Researcher: The target is RNase H from Pontibacillus: MTNHEQIKDEIYALETKLLKPEIRASRDELDQLIADDFWEFGSSGESFGKENVLERLPKVKRAEGFSVSDFDARLLASDVVLTTFKTYKASKDQHALRSSIWKKNNGHWQMTFHQGTLIVQ

The starting design is a 90-residue minibinder: QSISIEELKAAFLENQEYGYIGMDSKEFKAAELFEKVYENSEGGVENEKVRRALEKYEKSGDPEDLEALIEALEEILEELEAENEKKKKQ

Structure prediction before any mutation:
């Protein structure tokens, strides 16, 4: 197994970990996975930083709603990975194309950017 | 049949798009209002206005319908808080 393949498997595990309800409900787990400089562009046109995630996501109980397909990871640098993937949210019958940037900070991979593009049918 | 605020809160939370991990401010405000109404009523109050507003927003996705839902939630919360204040004075 190449070093690239090991990193891709590790990042896949982290990306799917973020989708687990128990992780999304835990401020401590989110704090470990999300970089301090994190930024997300939301579908409403609002942008979100790390504090939005930590303040709001754990307060909202919901079932796991995302499944992942077409996952790919590219090393942009030894400590920077770009992911691209597709998600499906069954509750809304909604597909999206997504990208995340993961950066290695103090030996740990953290998400520093996310953007999703809804697939309109 | 009537649907409780607890059931309406659950329906709202399960069907809202919150982005990937960030959460829209107006959708979060609606979620907070649902929780406050639930707490002030112990989850038992039924409210037809909230039900109709939620159903309309879930069908349309329009910002105006989300605002109407927020307004309906604010109205019932004010009523519940006023009732609770009267009980404290007795």
């Amino acid at each position: 197994m190449t070093n690239h393949e090991q990193i891709k498997d590790e990042i896949y595990a982290l990306e799917t970990k973020l989708l687990k309800p128990e992780i999304r409900a835990s401020r401590d787990e989110l704090d470990q996975l999300i970089a301090d400089d994190f930024w997300e562009f939301g579908s409403s046109g609002e942008s979100f930083g790390k504090e939005n995630v930590l303040e709001r996501l754990p307060k909202v109980k919901r079932a796991e709603g995302f499944s992942v397909s077409d996952f790919d990871a590219r090393l942009l640098a030894s400590d920077v990975v770009l992911t691209t993937f597709k998600t499906y949210k069954a509750s809304k019958d909604q597909h999206a194309l997504r990208s995340s940037i993961w950066k290695k900070n103090n030996g740990h991979w953290q998400m520093t950017f996310h953007q999703g593009t809804l697939i309109v049918q | 049949q009537s649907i409780s605020i607890e059931e309406l809160k659950a329906a709202f939370l399960e069907n809202q798009e919150y982005g990937y991990i960030g959460m829209d401010s107006k959708e979060f405000k609606a979620a907070e209002l649902f929780e406050k109404v639930y707490e002030n009523s112990e989850g038992g109050v039924e409210n037809e206005k909230v039900r109709r507003a939620l159903e309309k927003y879930e069908k349309s996705g329009d910002p105006e319908d989300l605002e109407a839902l927020i307004e309906a939630l604010e109205e019932i919360l004010e009523e519940l808080e006023a009732e609770n204040e009267k009980k404290k004075k007795q």

Where do they meet?

Modeller: The binder's loop from Q16 to D24, with the helices on either side, lies across target strands and helices. Binder Y20 sits against target L19, F85, R98, M111 and H114, and binder I21 against target I34, F38, V53 and L57. Binder M23 and F28 cover a patch around target R56 and V60. All structures and outcomes here come from computation, not measurement.

Researcher: What do the binder swaps G19N and M23I do?

Modeller: Predicted binding is improved. Glycine offered little contact, whereas N19 hydrogen-bonds to target S43 and S44 and rests against G42 and F48. I23 keeps methionine's packing with target R56, L57 and V60, though a backbone bond to N52 goes. The new polar contacts may explain the gain, but neither swap is isolated. This variant becomes the parent, the design on which further swaps are made.

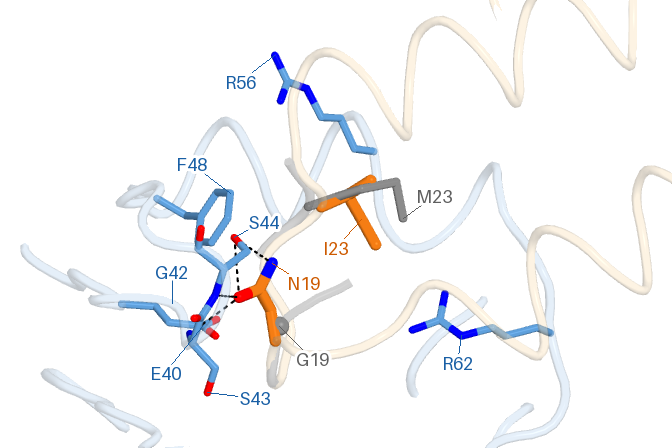
G19N and M23I, old side chains gray and new ones orange, with target residues including S43, S44, F48 and R56 in blue. Here and below, any dashes link polar atoms that lie close in one sampled model; a bond that most other predictions lack is treated as absent in the text.

Researcher: What about N19K with Y20M?

Modeller: That is predicted to be strongly deleterious, so the parent stays. The variant cannot be placed reliably on the target, leaving no new contacts to read. Plausibly it misses N19's bonds to the target serines and Y20's to target E15.

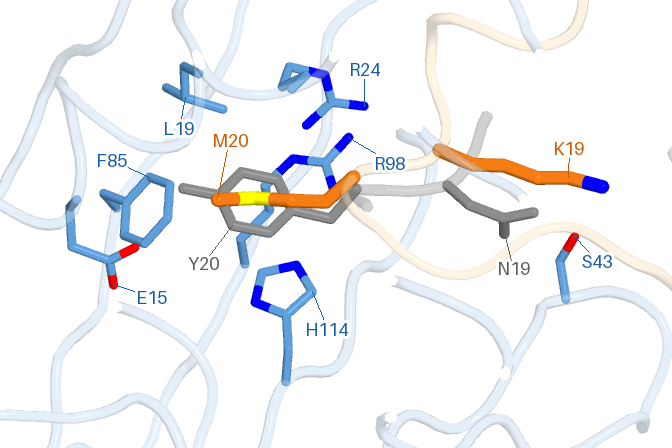
N19K and Y20M with target E15, L19, S43, F85 and H114.

Researcher: And E17Y, I23L and S25Q?

Modeller: Predicted binding is reduced. In the loop, tyrosine gives up E17's salt bridges to target R24 and R62, and L23 no longer reaches target L57. At the start of the second helix, glutamine loses S25's hydrogen bonds to target E46 and R56. Any of these losses could contribute.

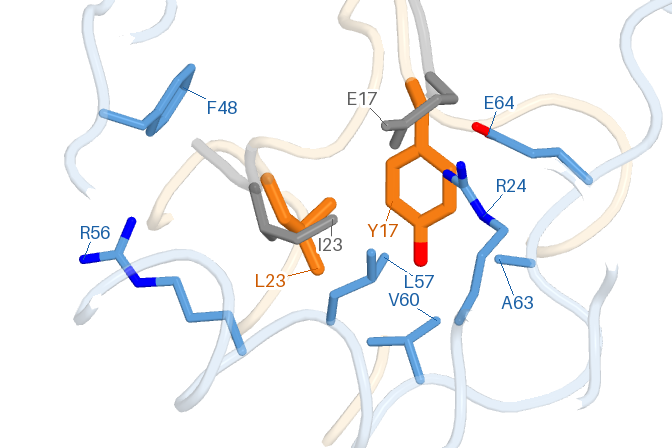
E17Y and I23L with target R24, R56, L57 and V60.

Researcher: How do E14Q and F28R fare?

Modeller: They are computed to be unfavorable. Position 14, in the first helix, makes little contact either way. R28 gains a salt bridge to target E55, but loses packing against K59 and V60 and brings positive charge near R56 and K59. Those costs probably outweigh the bridge.

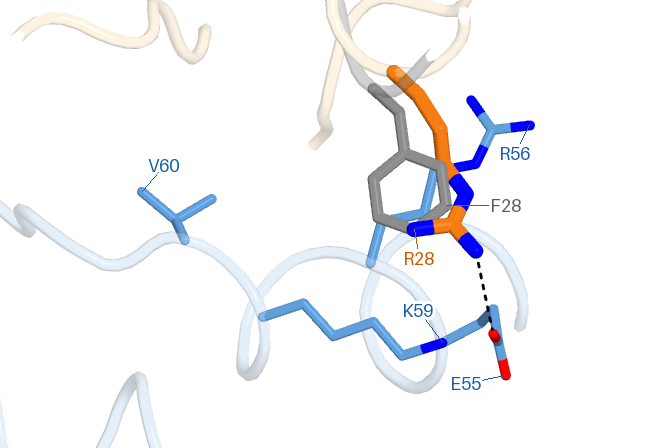
F28R with target E55, R56, K59 and V60.

Researcher: Suppose the swaps are E14H, Y20M and F28W.

Modeller: Predicted binding is greatly reduced. M20 keeps the backbone bonds to target R24 and E40, but loses the hydrogen bonds to E15 and contact with M111. W28 loses target V60, while H14 stays peripheral. Both variants with Y20M fall steeply, suggesting that this pocket suits a ring tipped with a hydroxyl, although other swaps accompany it each time.

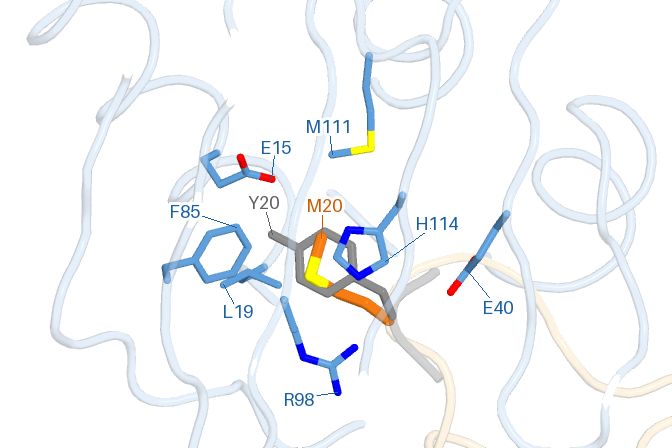
Y20M with target E15, L19, F85, M111 and H114.

Researcher: What happens with Q16F and F28Q?

Modeller: The pair is predicted to be harmful. F16 finds target V60, but Q28 only grazes R56, and binder Y18 loses its packing with target Q94 and L118. A new ring in the loop apparently cannot make up for these losses.

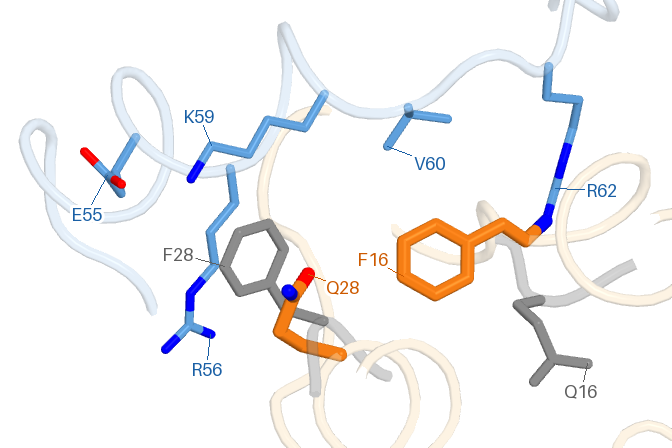
Q16F and F28Q with target R56, K59, V60 and R62.

Researcher: And N15D, D24S and F28Y together?

Modeller: They are predicted to be deleterious. Y28 keeps phenylalanine's packing partners, so the cost may lie elsewhere. D15 loses a backbone bond to target K92. S24 removes a negative charge near target E46, but also forfeits the hydrogen bond to S44.

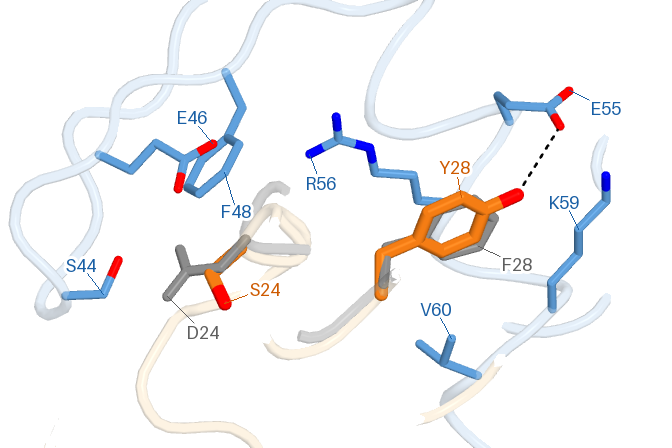
D24S and F28Y with target S44, E46, R56, K59 and V60.

Researcher: What of L13D, E14S and I23R?

Modeller: This variant is computed to be highly unfavorable. In the first helix, aspartate loses L13's contact with target V60, while S14 adds a backbone bond to target S91. R23 retains isoleucine's partners, so the contacts alone hardly explain so large a drop. One possibility is the cost of holding a positive charge against target L57 and V60, beside R56.

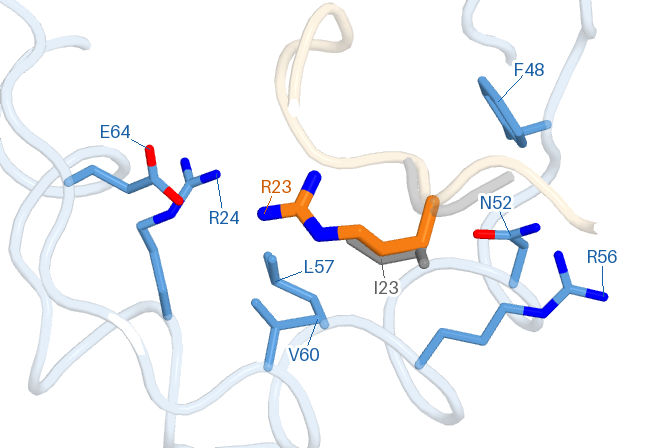
I23R with target N52, R56, L57 and V60.

Researcher: How about E14D and I21R?

Modeller: They are predicted to be very harmful, and no dependable bound arrangement emerges. E14 has little contact to lose, whereas I21 nestles among target I34, F38, V53 and L57. A long, charged arginine probably fits poorly in that hydrophobic pocket.

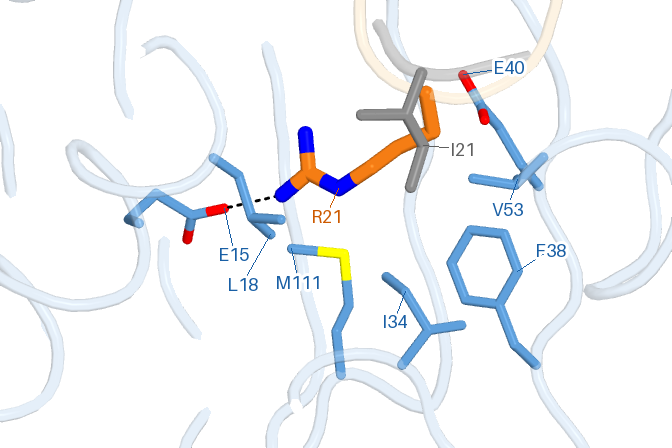
I21R with target I34, F38, E40 and V53.

Researcher: What do two prolines, E17P and S25P, do?

Modeller: Predicted binding is reduced. The salt bridges from position 17 disappear, as do the bonds from position 25 to target E46 and R56. Proline has neither serine's hydroxyl nor a backbone NH to donate. Binder I23 and D24 each lose a hydrogen bond too, suggesting the disturbance spreads along the loop.

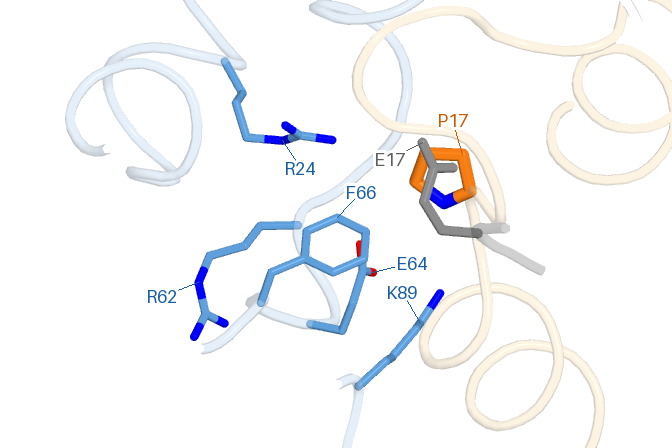
E17P with target R24, R62, F66 and K89.

Researcher: And E14A with N15L?

Modeller: That is predicted to be neutral. Position 14 remains at the fringe, and L15 loses the backbone bond to target K92 without evident cost. This end of the first helix seems tolerant. The parent still carries only G19N and M23I.

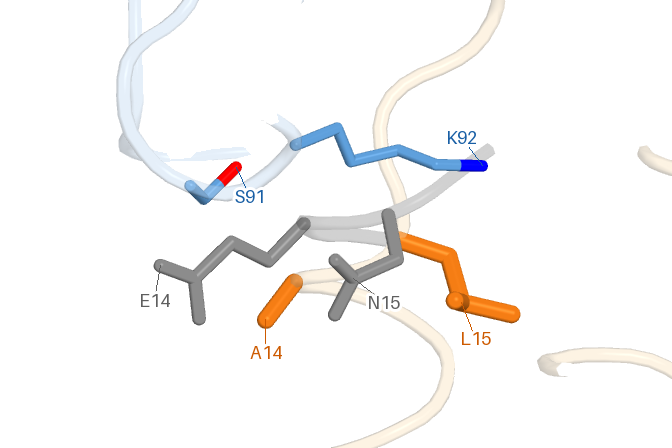
E14A and N15L with target S91 and K92.

Researcher: What about L13Y, Q16M and Y18N?

Modeller: Predicted binding is greatly improved, and this variant becomes the parent. Y13 keeps contact with target V60 and adds R62. M16, replacing a barely engaged glutamine, also lies against target V60 and makes a backbone bond to K89. N18 preserves tyrosine's backbone bonds and adds hydrogen bonds to target Q94 and R98. More nonpolar cover on the valine and a compact amide among polar partners may both help, though their shares cannot be separated.

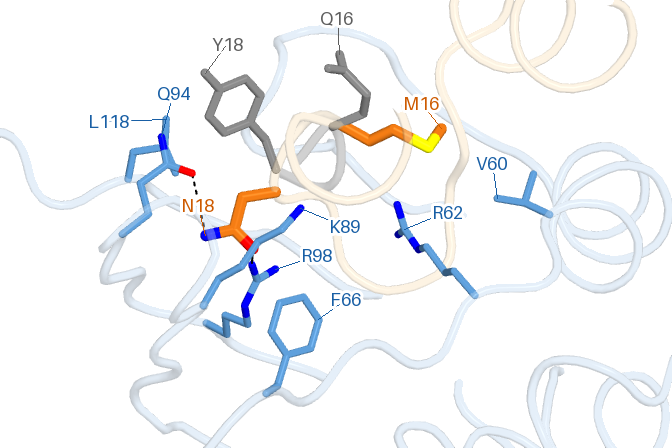
Q16M and Y18N with target V60, K89, Q94 and R98.

Researcher: On that parent, what do E14A and P63K do?

Modeller: Predicted binding is unchanged, so they are not kept. A14 loses glutamate's packing against target S91 but retains the backbone bond, which needs no particular side chain. Position 63, in the binder's fourth helix, has no lasting target contact with either residue.

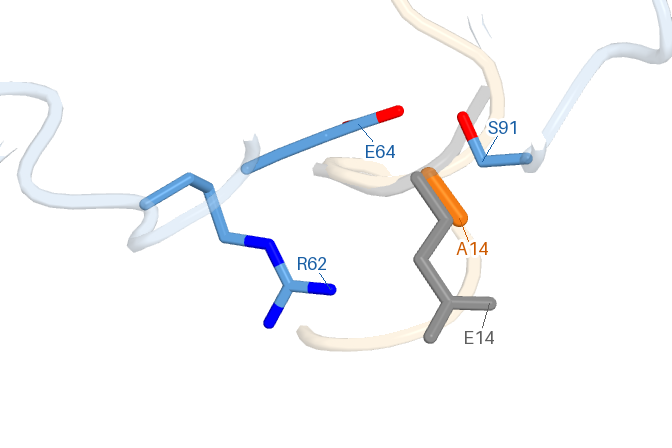
E14A with target R62, E64 and S91.

Researcher: How do I21L and D24P compare?

Modeller: They are computed to be unfavorable. L21 touches the same pocket residues as isoleucine. P24 exchanges a hydrogen bond to target S44 and contact with E46 for packing against F48, and binder N18 loses its backbone bond to target R98. Proline may distort the loop, though a poorer leucine fit remains possible.

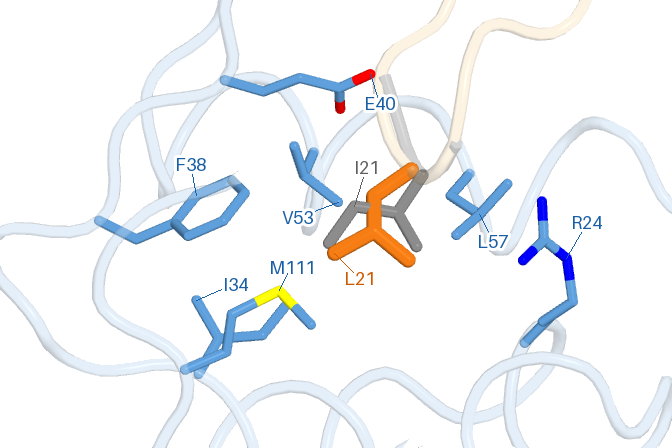
I21L with target I34, F38, V53 and L57.

Researcher: And I21L alongside A10D and S25P?

Modeller: That combination is predicted to be harmful. Position 10, in the first helix, stays off the interface, and L21 again keeps its partners. P25 loses the bonds to target E46 and R56, while binder D24 and N18 each lose one as well. This points toward the proline without clearing the leucine.

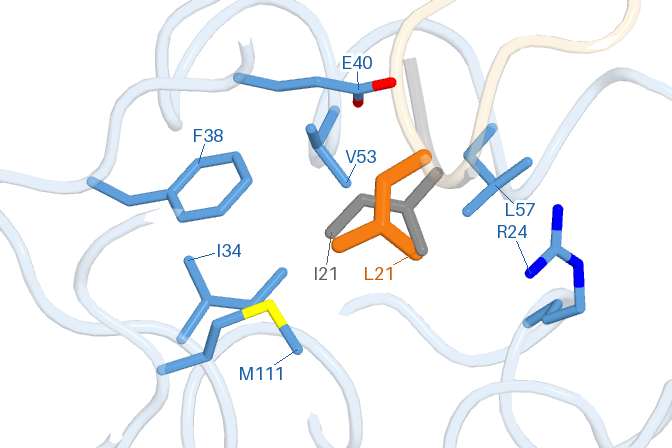
I21L with target I34, F38, E40, V53 and L57.

Researcher: What about E14A with S25P?

Modeller: Predicted binding is reduced. A14 keeps its backbone bond to target S91, but serine's bonds vanish again, along with the one from binder D24 to target S44. Since E14A appears in two neutral variants, S25P is the likely cause.

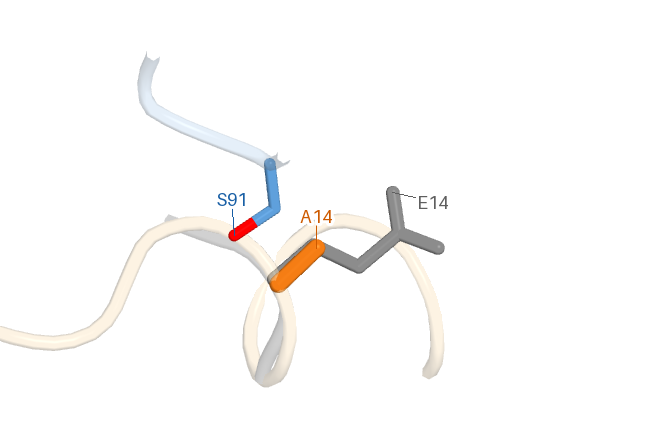
E14A with target S91.

Researcher: Which design is best overall?

Modeller: The one carrying L13Y, Q16M, Y18N, G19N and M23I. Its predicted binding is greatly improved over the start, and its interface is modelled with confidence. Its sequence is: QSISIEELKAAFYENMENNYIGIDSKEFKAAELFEKVYENSEGGVENEKVRRALEKYEKSGDPEDLEALIEALEEILEELEAENEKKKKQ

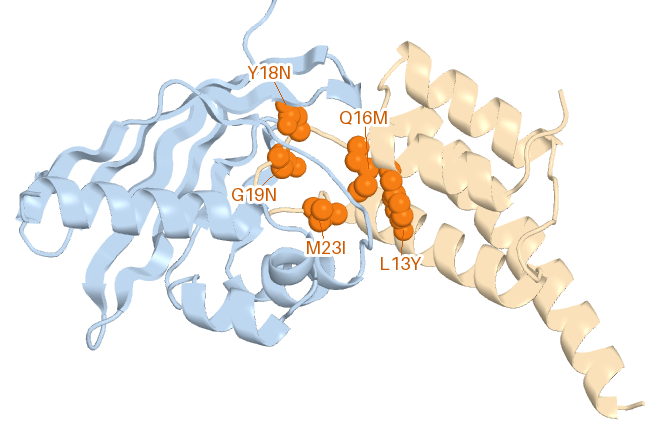
The final complex, target pale blue and binder pale orange, with side chains that differ from the start as orange spheres.

Researcher: What does this target want from a binder?

Modeller: The predictions favor a loop anchored by tyrosine at 20, reaching target E15, and isoleucine at 21 in the hydrophobic pocket. They favor nonpolar or aromatic side chains around target V60, supplied by binder Y13, M16, I23 and F28. Small polar residues complete the interface: N18 for target Q94 and R98, N19 and D24 for target S44, and S25 for target E46 and R56. Binder position 14 appears tolerant.

Because the swaps come in groups, these individual preferences are inferences. The predictions argue against positive charge at 19, 21, 23 or 28, methionine at 20, and proline at 17, 24 or, most clearly, 25.